# Mutations at the interface of an antibody Fv with the toxin RelE

Target, the addiction module toxin RelE from Nitrososphaerota: MRQVEARDNIIDKKLKKFKSDKSIIDGYFRALENLKNTLDPTTIGERKHGKYRFCFAIHITKSHSLIYLYLREKDLVQLIDLDDHKTLFGRDNRS

Starting antibody Fv: VH: EVQLVQSGAEVKKPGESLKISCKGSGYISTNDYNGWVRQMPGKGLEWMGYIRPADSDKRYSEKFKVQVTISADKSISTAYLQWSSLKASDTAMYYCAREEYDDDGNLLMVVWGQGTLVTVSS VL: DIVMTQTPLSLSVTPGQPASISCRSSQSLLLAVSLSMLHWYLQKPGQSPQLLIYEASNRASGVPDRFSGSGSGTDFTLKISRVEAEDVGVYYCMQDLRPTYTFGQGTKVEIK

Backbone model:
């Protein structure tokens, strides 16, 4: 089972922001289990560009995503950000 | 100021139905969850389930999923807990509770109702 | 389900003396980095439960500073630096990391 860790306290702050929405919390933990157990974390997320270049996004709900970075040499997933798609990606079309 | 006021004590016989209520007053967000907690006589607290009135998103503890129905009427800020057929083992105090958060997710308060005593006896 | 285990289940304390209650969870209660979703409630005789400590170590509004919480992950402690008569009741730890939410068995605190 692979190591998954938050890079900094941003993930705590974002999960606290969404704590009253149980669907987001459920989606977050489901995504964590997927990232821990997948053969290759780069295959279950969508590669991102711009602000989140080198990162991937995985949906935790229809409107919210978890942003992560995969450090292959360490086999380590670092969680970078979590929010609704509008806040993460602005006015761009949704991924 | 947010307050939760529960319906009054009930004395029932096995097999009867019952619906108890938890009405919020003050500012009540329909986007926050209303929870139900059971306390059997002389026992500890048990989480039963919750509901978000805005969209009726709800979860039950597996123990209670088939024993009760949780519902809400957002137009009157009221949550309900309902049995179709009471058993003597349903004798307990039932509390409703809600957590209130600010826009940044900081916990503002936790509000508990006064409790509803349900007594089920032959 | 995440099992919450409190020790002791009963505690008899001389007024003015300290008290300590332990809570252990069967799984980590960390949200991500440092935030543990573990809370402490006090139910005084004949009353509804009231929040004392949220997120392991934060005192709820109006709670005296003689109450403190500590711990992270799976092991948590509630301390009362000097027990007063008004502190009697049953103390519960509770996790709300994810459903099913669960309480510890409770610790009854009495004055000797």
């Amino acid at each position: 089972m692979r190591q998954v860790e938050a890079r900094d306290n941003i993930i705590d702050k974002k999960l606290k922001k969404f704590k009253s929405d149980k669907s987001i919390i459920d989606g977050y933990f489901r995504a964590l289990e997927n990232l821990k157990n997948t053969l290759d974390p780069t295959t279950i997320g969508e590669r991102k560009h711009g602000k989140y270049r080198f990162c991937f996004a995985i949906h935790i709900t229809k409107s919210h995503s978890l942003i992560y970075l995969y450090l292959r040499e360490k086999d380590l997933v670092q969680l970078i950000d979590l929010d609704d798609h509008k806040t993460l990606f602005g006015r761009d079309n949704r991924s | 100021e947010v307050q939760l006021v529960q319906s009054g004590a009930e004395v029932k016989k096995p097999g009867e139905s019952l619906k108890i209520s938890c009405k919020g007053s003050g500012y009540i967000s329909t986007n926050d969850y209303n929870g139900w907690v059971r306390q059997m006589p002389g026992k500890g607290l048990e989480w039963m389930g919750y509901i978000r009135p805005a969209d009726s998103d709800k979860r039950y503890s597996e123990k209670f999923k088939v024993q009760v129905t949780i519902s809400a009427d957002k137009s009157i800020s009221t949550a309900y807990l309902q049995w179709s057929s009471l058993k003597a083992s349903d004798t307990a105090m039932y509390y409703c509770a809600r957590e209130e958060y600010d826009d940044d997710g900081n916990l503002l308060m936790v509000v508990w109702g006064q409790g509803t005593l349900v007594t089920v006896s032959s | 389900d995440i099992v919450m285990t409190q020790t002791p289940l009963s505690l008899s304390v001389t007024p003015g003396q300290p008290a300590s209650i332990s809570c252990r969870s069967s799984q980590s209660l960390l949200l991500a980095v440092s935030l543990s979703m573990l809370h402490w409630y006090l139910q005084k005789p004949g009353q509804s439960p009231q929040l004392l400590i949220y997120e392991a170590s934060n005192r709820a509004s109006g709670v005296p500073d003689r109450f403190s919480g500590s711990g992270s992950g799976t092991d948590f402690t509630l301390k009362i630096s000097r027990v007063e008569a008004e502190d009697v009741g049953v103390y519960y730890c509770m996790q709300d990391l994810r459903p099913t939410y669960t309480f510890g068995q409770g610790t009854k605190v009495e004055i000797k």

The site on RelE comprised two helical stretches, one bearing D12, L15, K16 and K19 and the other K22, S23, I25, D26, Y28 and F29, joined by a loop at S20 and D21. In the starting design, the heavy chain (HC) gathered around this loop and target K22, with salt bridges to target D21 and D26. The light chain (LC) covered the target's hydrophobic L15 and F29 and reached its charged D12, K16 and K19.

All structures and binding effects were computed rather than measured, and may be mistaken. Each round tested one mutation on the current lead, the best design up to that point. Binder residues carry an HC or LC label and are numbered sequentially along each chain, not by an antibody scheme.

## The central loop and the neighbouring hydrophobic patch

In round 1, when HC R52F was introduced into the starting design, predicted binding was greatly weakened. The arginine, in CDR-H2, had formed a salt bridge with target D21. Phenylalanine offers a carboxylate neither charge nor hydrogen bonds, so loss of that pairing was a likely cause, although the variant could not be placed reliably on the target.

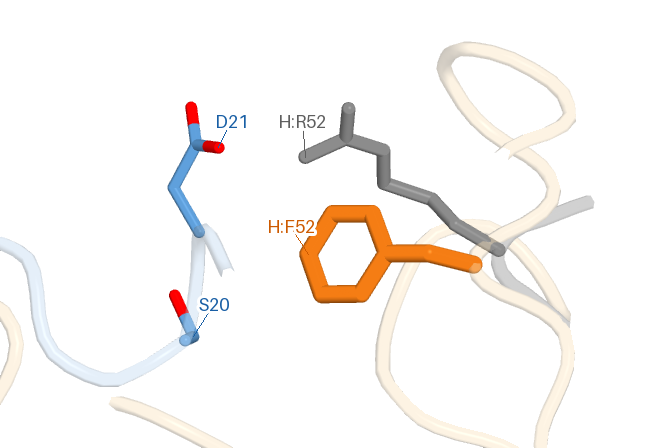
HC R52F overlaid on the earlier design's pose near target S20 and D21, with the old side chain in gray, the new one in orange and target residues in blue. Only one of the repeated predictions is pictured each time, with dashes for its possible hydrogen bonds; the text counts only contacts that most of the models share.

Predicted affinity was reduced after HC Y33T in round 2. This CDR-H1 tyrosine had rested against target D21 and K22. The much shorter threonine probably could not cover the same surface, but its position was too uncertain to confirm this.

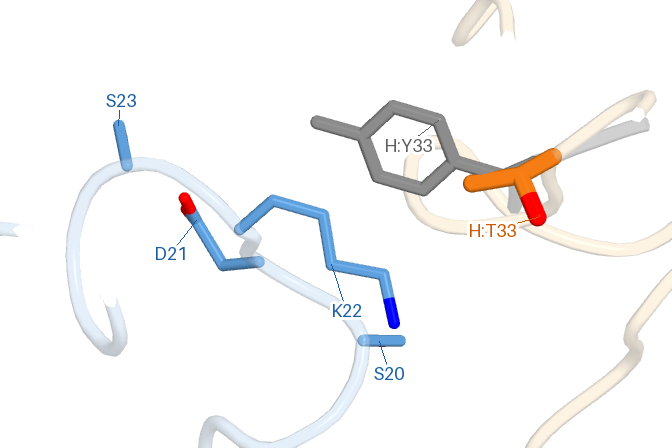
HC Y33T with target S20, D21, K22 and S23.

With LC L31F in round 3, the binder was expected to bind less tightly. The CDR-L1 leucine had lain against target L15 and F29, while its backbone hydrogen-bonded to target Y28. No dependable pose emerged for the variant. Since phenylalanine is also hydrophobic, the result suggested that size and shape mattered on this patch.

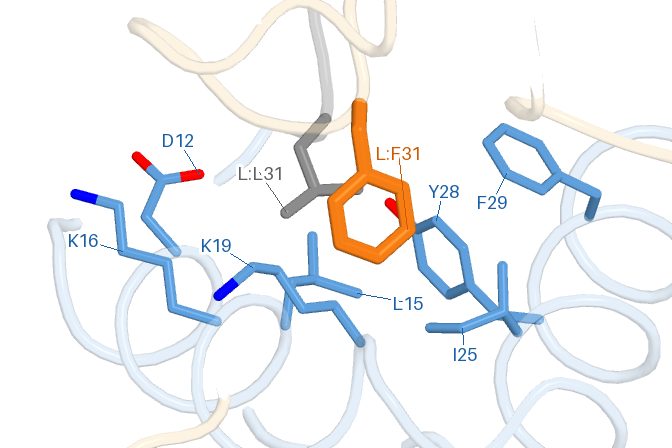
LC L31F among target residues including L15, I25, Y28 and F29.

The HC Y50R variant of round 4 was predicted to bind the target far worse. The tyrosine, in CDR-H2, had packed against target K22. Arginine would replace an aromatic surface with a positive charge beside that lysine, making repulsion plausible, though the model gave no trustworthy placement.

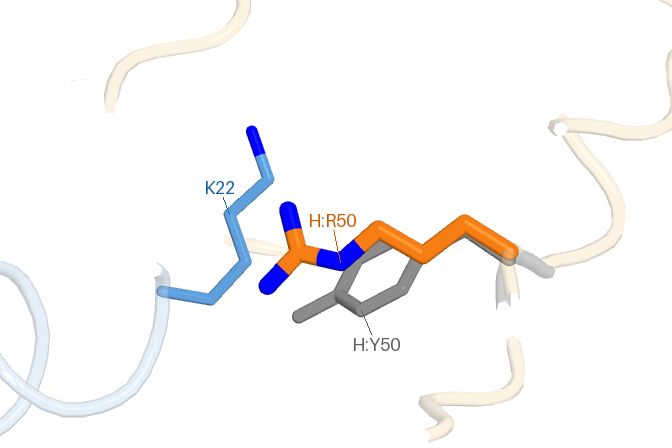
HC Y50R overlaid on the earlier design's pose, with target K22.

## CDR-L1 and the helical face

When LC M37W was introduced in round 5, modelled binding was weakened. The methionine had contacted target K19, and tryptophan extended this packing to target L15 and I25. However, the salt bridge to target K19 passed from LC E55 to LC D96, and HC Y101 lost contact with target S20. The bulky ring may have cost more by disturbing its neighbours than it gained in packing. The starting design remained the current lead.

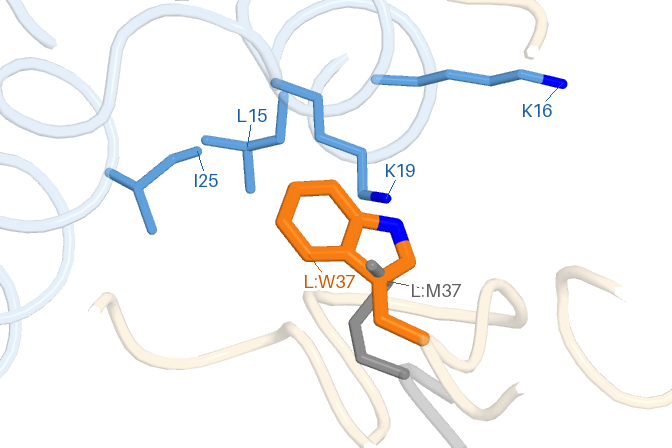
LC M37W with target L15, K16, K19 and I25.

Computed affinity after LC L30Q, in round 6, was greatly improved, and this variant became the current lead. Neither residue at this CDR-L1 position touched the target consistently. Nearby, LC L31 gained packing against target I25, while LC A32 lost contact with target I11 and LC S34 lost its hydrogen bonding to target D12. A polar side chain may have let the loop settle differently over the hydrophobic patch, but the contacts did not account for so large a gain.

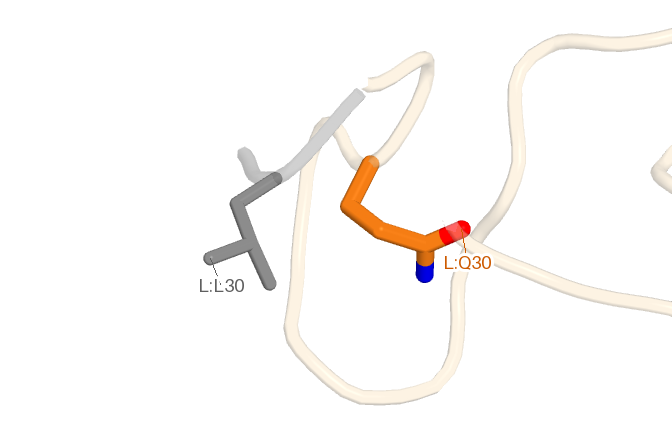
LC L30Q, with no target residue near enough to be drawn.

With LC L31V in round 7, the binder was expected to bind less tightly than the new lead. Leucine had by then been in contact with target L15, K19, I25 and F29, of which valine kept only L15 and F29. A new hydrogen bond from HC N106 to target K19 and a salt bridge from LC D96 to target K22 evidently did not compensate. Taken with the phenylalanine result, this suggested that leucine had the reach to fill the patch without the bulk of a ring.

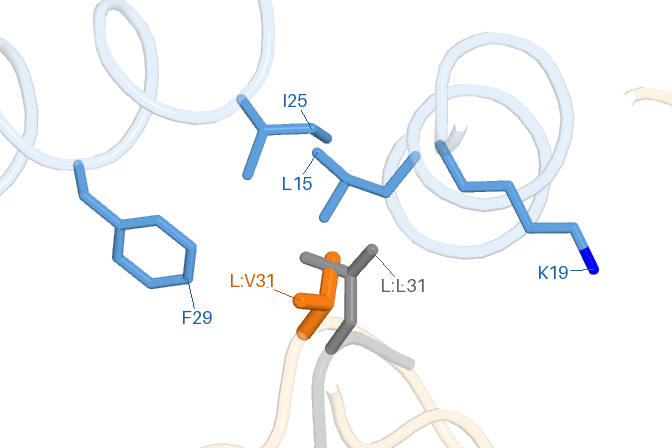
LC L31V with target L15, K19, I25 and F29.

## The edge of CDR-H1

In round 8, the HC N31D variant was predicted to bind about as well as the current lead, and it was not carried forward. Neither asparagine nor aspartate made a lasting contact with the target, which probably explained why the added negative charge mattered little.

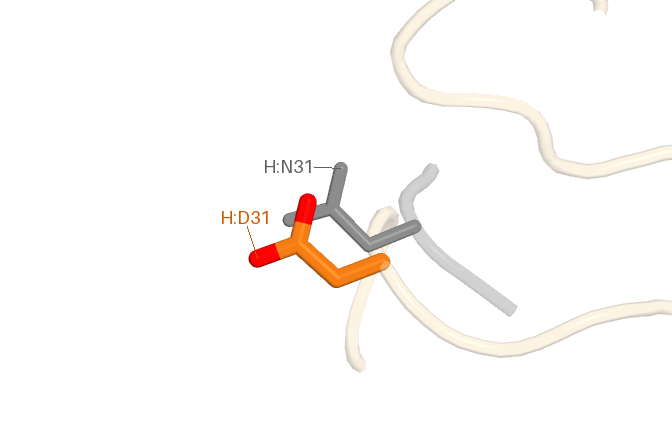
HC N31D, with no target residue within drawing range.

## Light-chain contacts around target F29 and D12

When LC L97F was introduced in round 9, predicted binding was left essentially unchanged, and the leucine was retained. Both side chains at this CDR-L3 position packed against target F29. That ring appeared to accept an aliphatic or an aromatic partner here about equally.

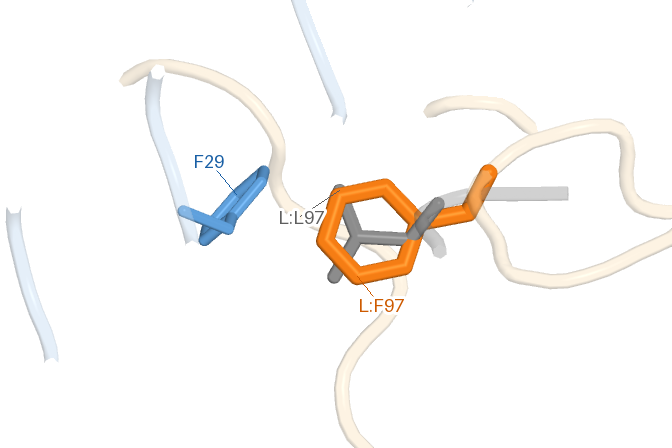
LC L97F beside target F29.

Modelled affinity fell sharply after LC L31E in round 10. The leucine's packing against target L15, K19, I25 and F29 gave way to a complex with no well-defined pose. Burying a carboxylate on a largely nonpolar surface strips it of water, a penalty that the nearby lysine presumably could not repay.

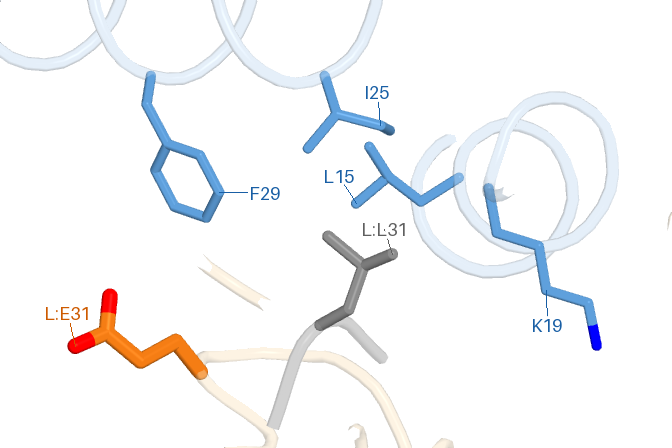
LC L31E overlaid on the earlier design's pose, with target L15, K19, I25 and F29.

With LC A32R in round 11, the binder was expected to bind much less tightly. The CDR-L1 alanine had sat against target D12. Arginine kept that contact, added a salt bridge to the same aspartate and reached target L15, while LC L35 lost its packing against target K19. These mostly favorable-looking changes did not explain the drop. Crowding, or the positive charge of nearby target K16, may have contributed.

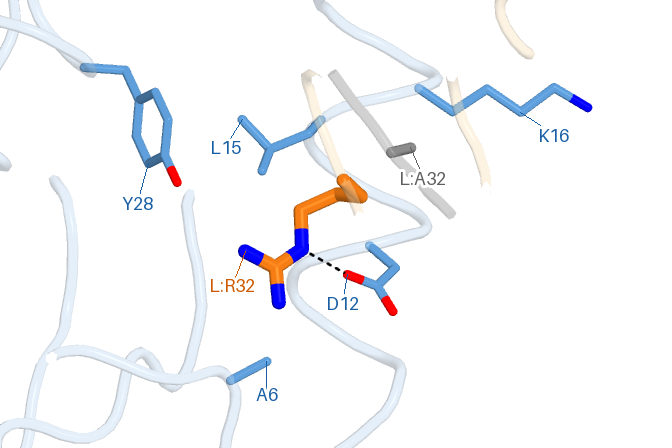
LC A32R with target A6, D12, L15, K16 and Y28.

The LC L97D variant of round 12 was computed to bind far worse. Where leucine had packed against target F29, aspartate only grazed target I25 and F29, and a new hydrogen bond from LC Y101 to target K22 did not offset the change. Given that phenylalanine had been tolerated, the position seemed to need a sizeable nonpolar side chain more than a particular shape.

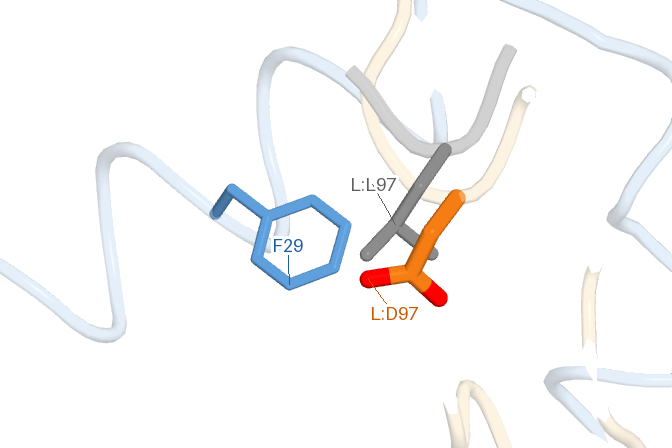
LC L97D beside target F29.

## Around target S20, K22 and D26

When HC Y33F was introduced in round 13, predicted binding was greatly weakened. In the current lead, the tyrosine packed against target K22 and hydrogen-bonded to the backbone of target K22 and S23. Phenylalanine preserved the packing alone. Because the two residues differ only by a hydroxyl, that group's bonding to the backbone was the likely source of the difference. The threonine tried earlier also had a hydroxyl, but presumably on too short a side chain to substitute.

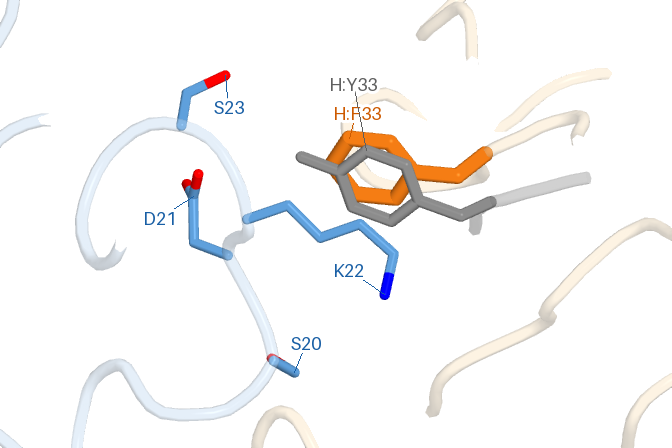
HC Y33F with target S20, D21, K22 and S23.

Expected affinity was reduced after HC G105W in round 14. The CDR-H3 glycine had only brushed target K19, whereas tryptophan lay against target S20. Elsewhere, HC R59 came close to the similarly charged target R30. That repulsion, or the loss of glycine's backbone freedom, may have outweighed the added packing.

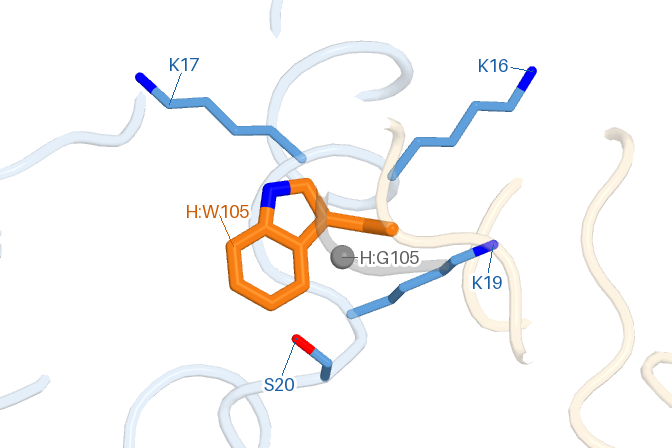
HC G105W with target K16, K17, K19 and S20.

With LC P99V in round 15, the binder was expected to bind more tightly, and the mutation joined LC L30Q in the current lead. The CDR-L3 proline had made only glancing contact with target D26, while valine packed against both K22 and D26 of the target. Hydrogen bonds also appeared from HC D57 to target S23 and from LC Y101 to target K22, although LC L35 lost contact with target K19. Valine probably fitted against the carbon portions of the charged side chains, and removing proline's backbone constraint may have helped.

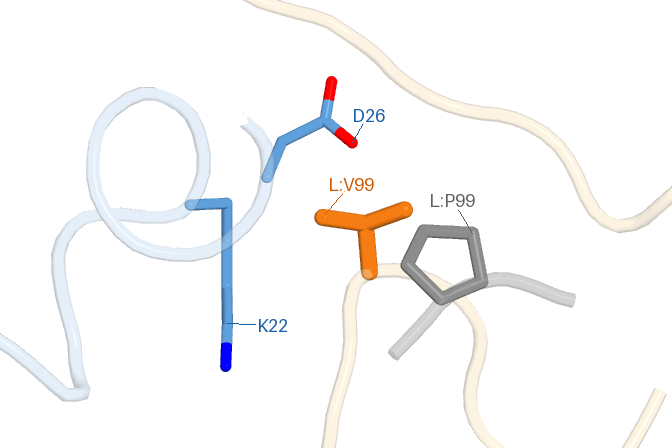
LC P99V with target K22 and D26.

## CDR-H1 and CDR-H2

The HC Y33R variant of round 16 was predicted to bind far worse than this lead. The tyrosine's packing and hydrogen bond at target K22 were replaced by a hydrogen bond to target S20, with the arginine's charge close to target K19. HC Y50, HC R52 and HC D57 lost their respective contacts with target K22, D21 and S23, although LC R98 gained a salt bridge to target D26. Together, the substitutions at HC Y33 suggested that both the ring and its hydroxyl were needed to hold this region in place.

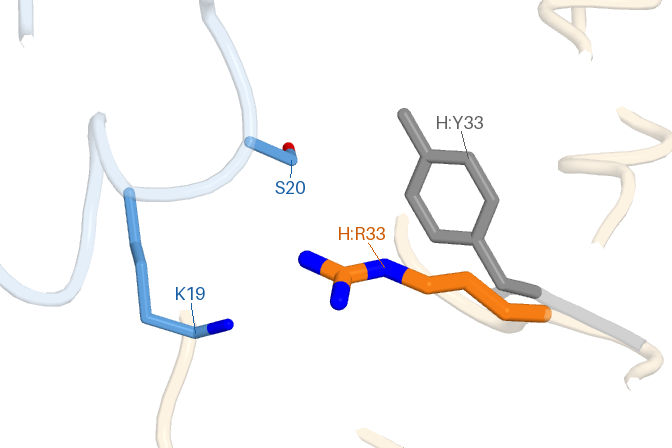
HC Y33R with target K19 and S20, the earlier binder overlaid on the new pose.

When HC P53F was introduced in round 17, modelled binding was weakened. Neither residue at this CDR-H2 position engaged the target steadily. In the light chain, LC Y101 lost its hydrogen bond to target K22, LC D96 gained a backbone hydrogen bond to that lysine, and LC R98 formed a salt bridge with target D26. These mixed shifts gave no clear explanation, though proline may have supported the loop shape next to HC R52.

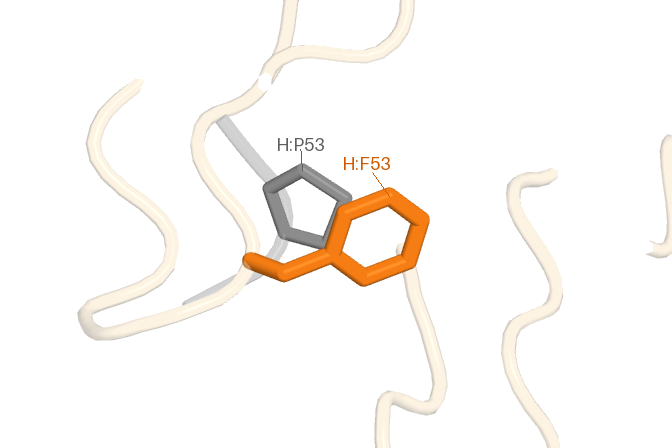
HC P53F, with no target residue close enough to be shown.

Predicted affinity was about the same after HC R59Y in round 18, and the arginine was kept. It had packed against target D26 and formed a salt bridge with it. Tyrosine instead packed against target K22 and D26, while HC D57 lost its hydrogen bond to target S23 and LC L31 its contact with target K19. The broader aromatic contact appeared roughly to balance these losses.

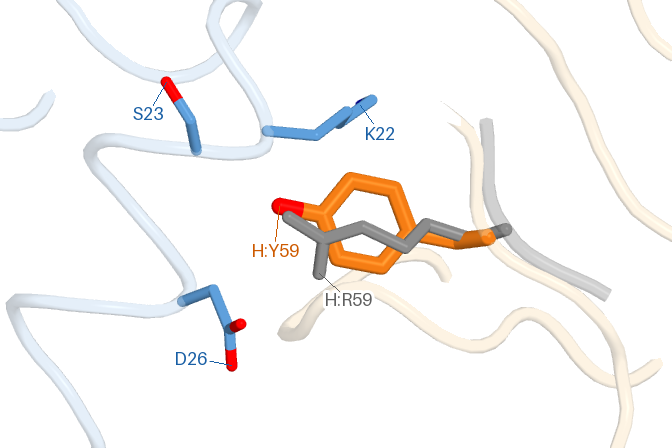
HC R59Y with target K22, S23 and D26.

## The resulting interface

The best design carried LC L30Q and LC P99V. It was predicted to bind far better than the starting Fv, and its interface was modelled with confidence.

Final design: VH: EVQLVQSGAEVKKPGESLKISCKGSGYISTNDYNGWVRQMPGKGLEWMGYIRPADSDKRYSEKFKVQVTISADKSISTAYLQWSSLKASDTAMYYCAREEYDDDGNLLMVVWGQGTLVTVSS VL: DIVMTQTPLSLSVTPGQPASISCRSSQSLQLAVSLSMLHWYLQKPGQSPQLLIYEASNRASGVPDRFSGSGSGTDFTLKISRVEAEDVGVYYCMQDLRVTYTFGQGTKVEIK

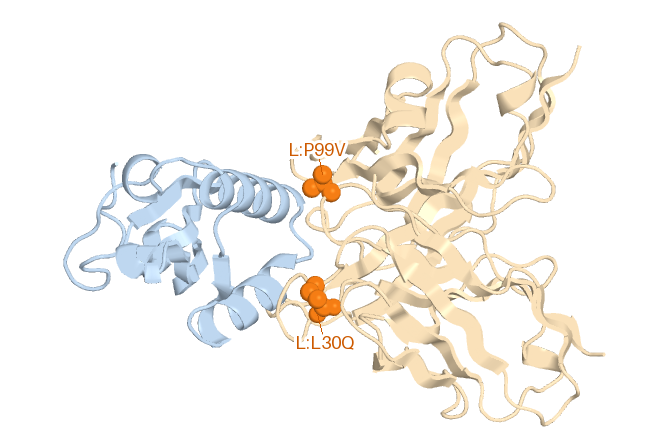
The whole final complex, with the target in pale blue, the binder in pale orange and the side chains of LC Q30 and LC V99 as orange spheres.

The predictions favored a binder that held two neighbouring areas of RelE. On the hydrophobic patch of target L15, I25 and F29, they preferred leucine at LC 31 to the larger, smaller and charged alternatives tried, and accepted leucine or phenylalanine at LC 97. From target D21 to D26, they favored tyrosine at HC 33 for packing and hydrogen bonding to the backbone, tyrosine at HC 50 against target K22, arginine at HC 52 to pair with target D21, and a compact valine at LC 99. Either arginine or tyrosine served at HC 59. Outside direct contact, glutamine was strongly preferred to leucine at LC 30, and proline to phenylalanine at HC 53.

The predictions disfavored acidic residues on the hydrophobic patch, arginine in place of the tyrosines beside the target's lysines, and bulky replacements at LC 32, LC 37 and HC 105. Those bulky residues all added contacts yet lowered predicted affinity, so a close fit appeared to count for more than extra contact alone.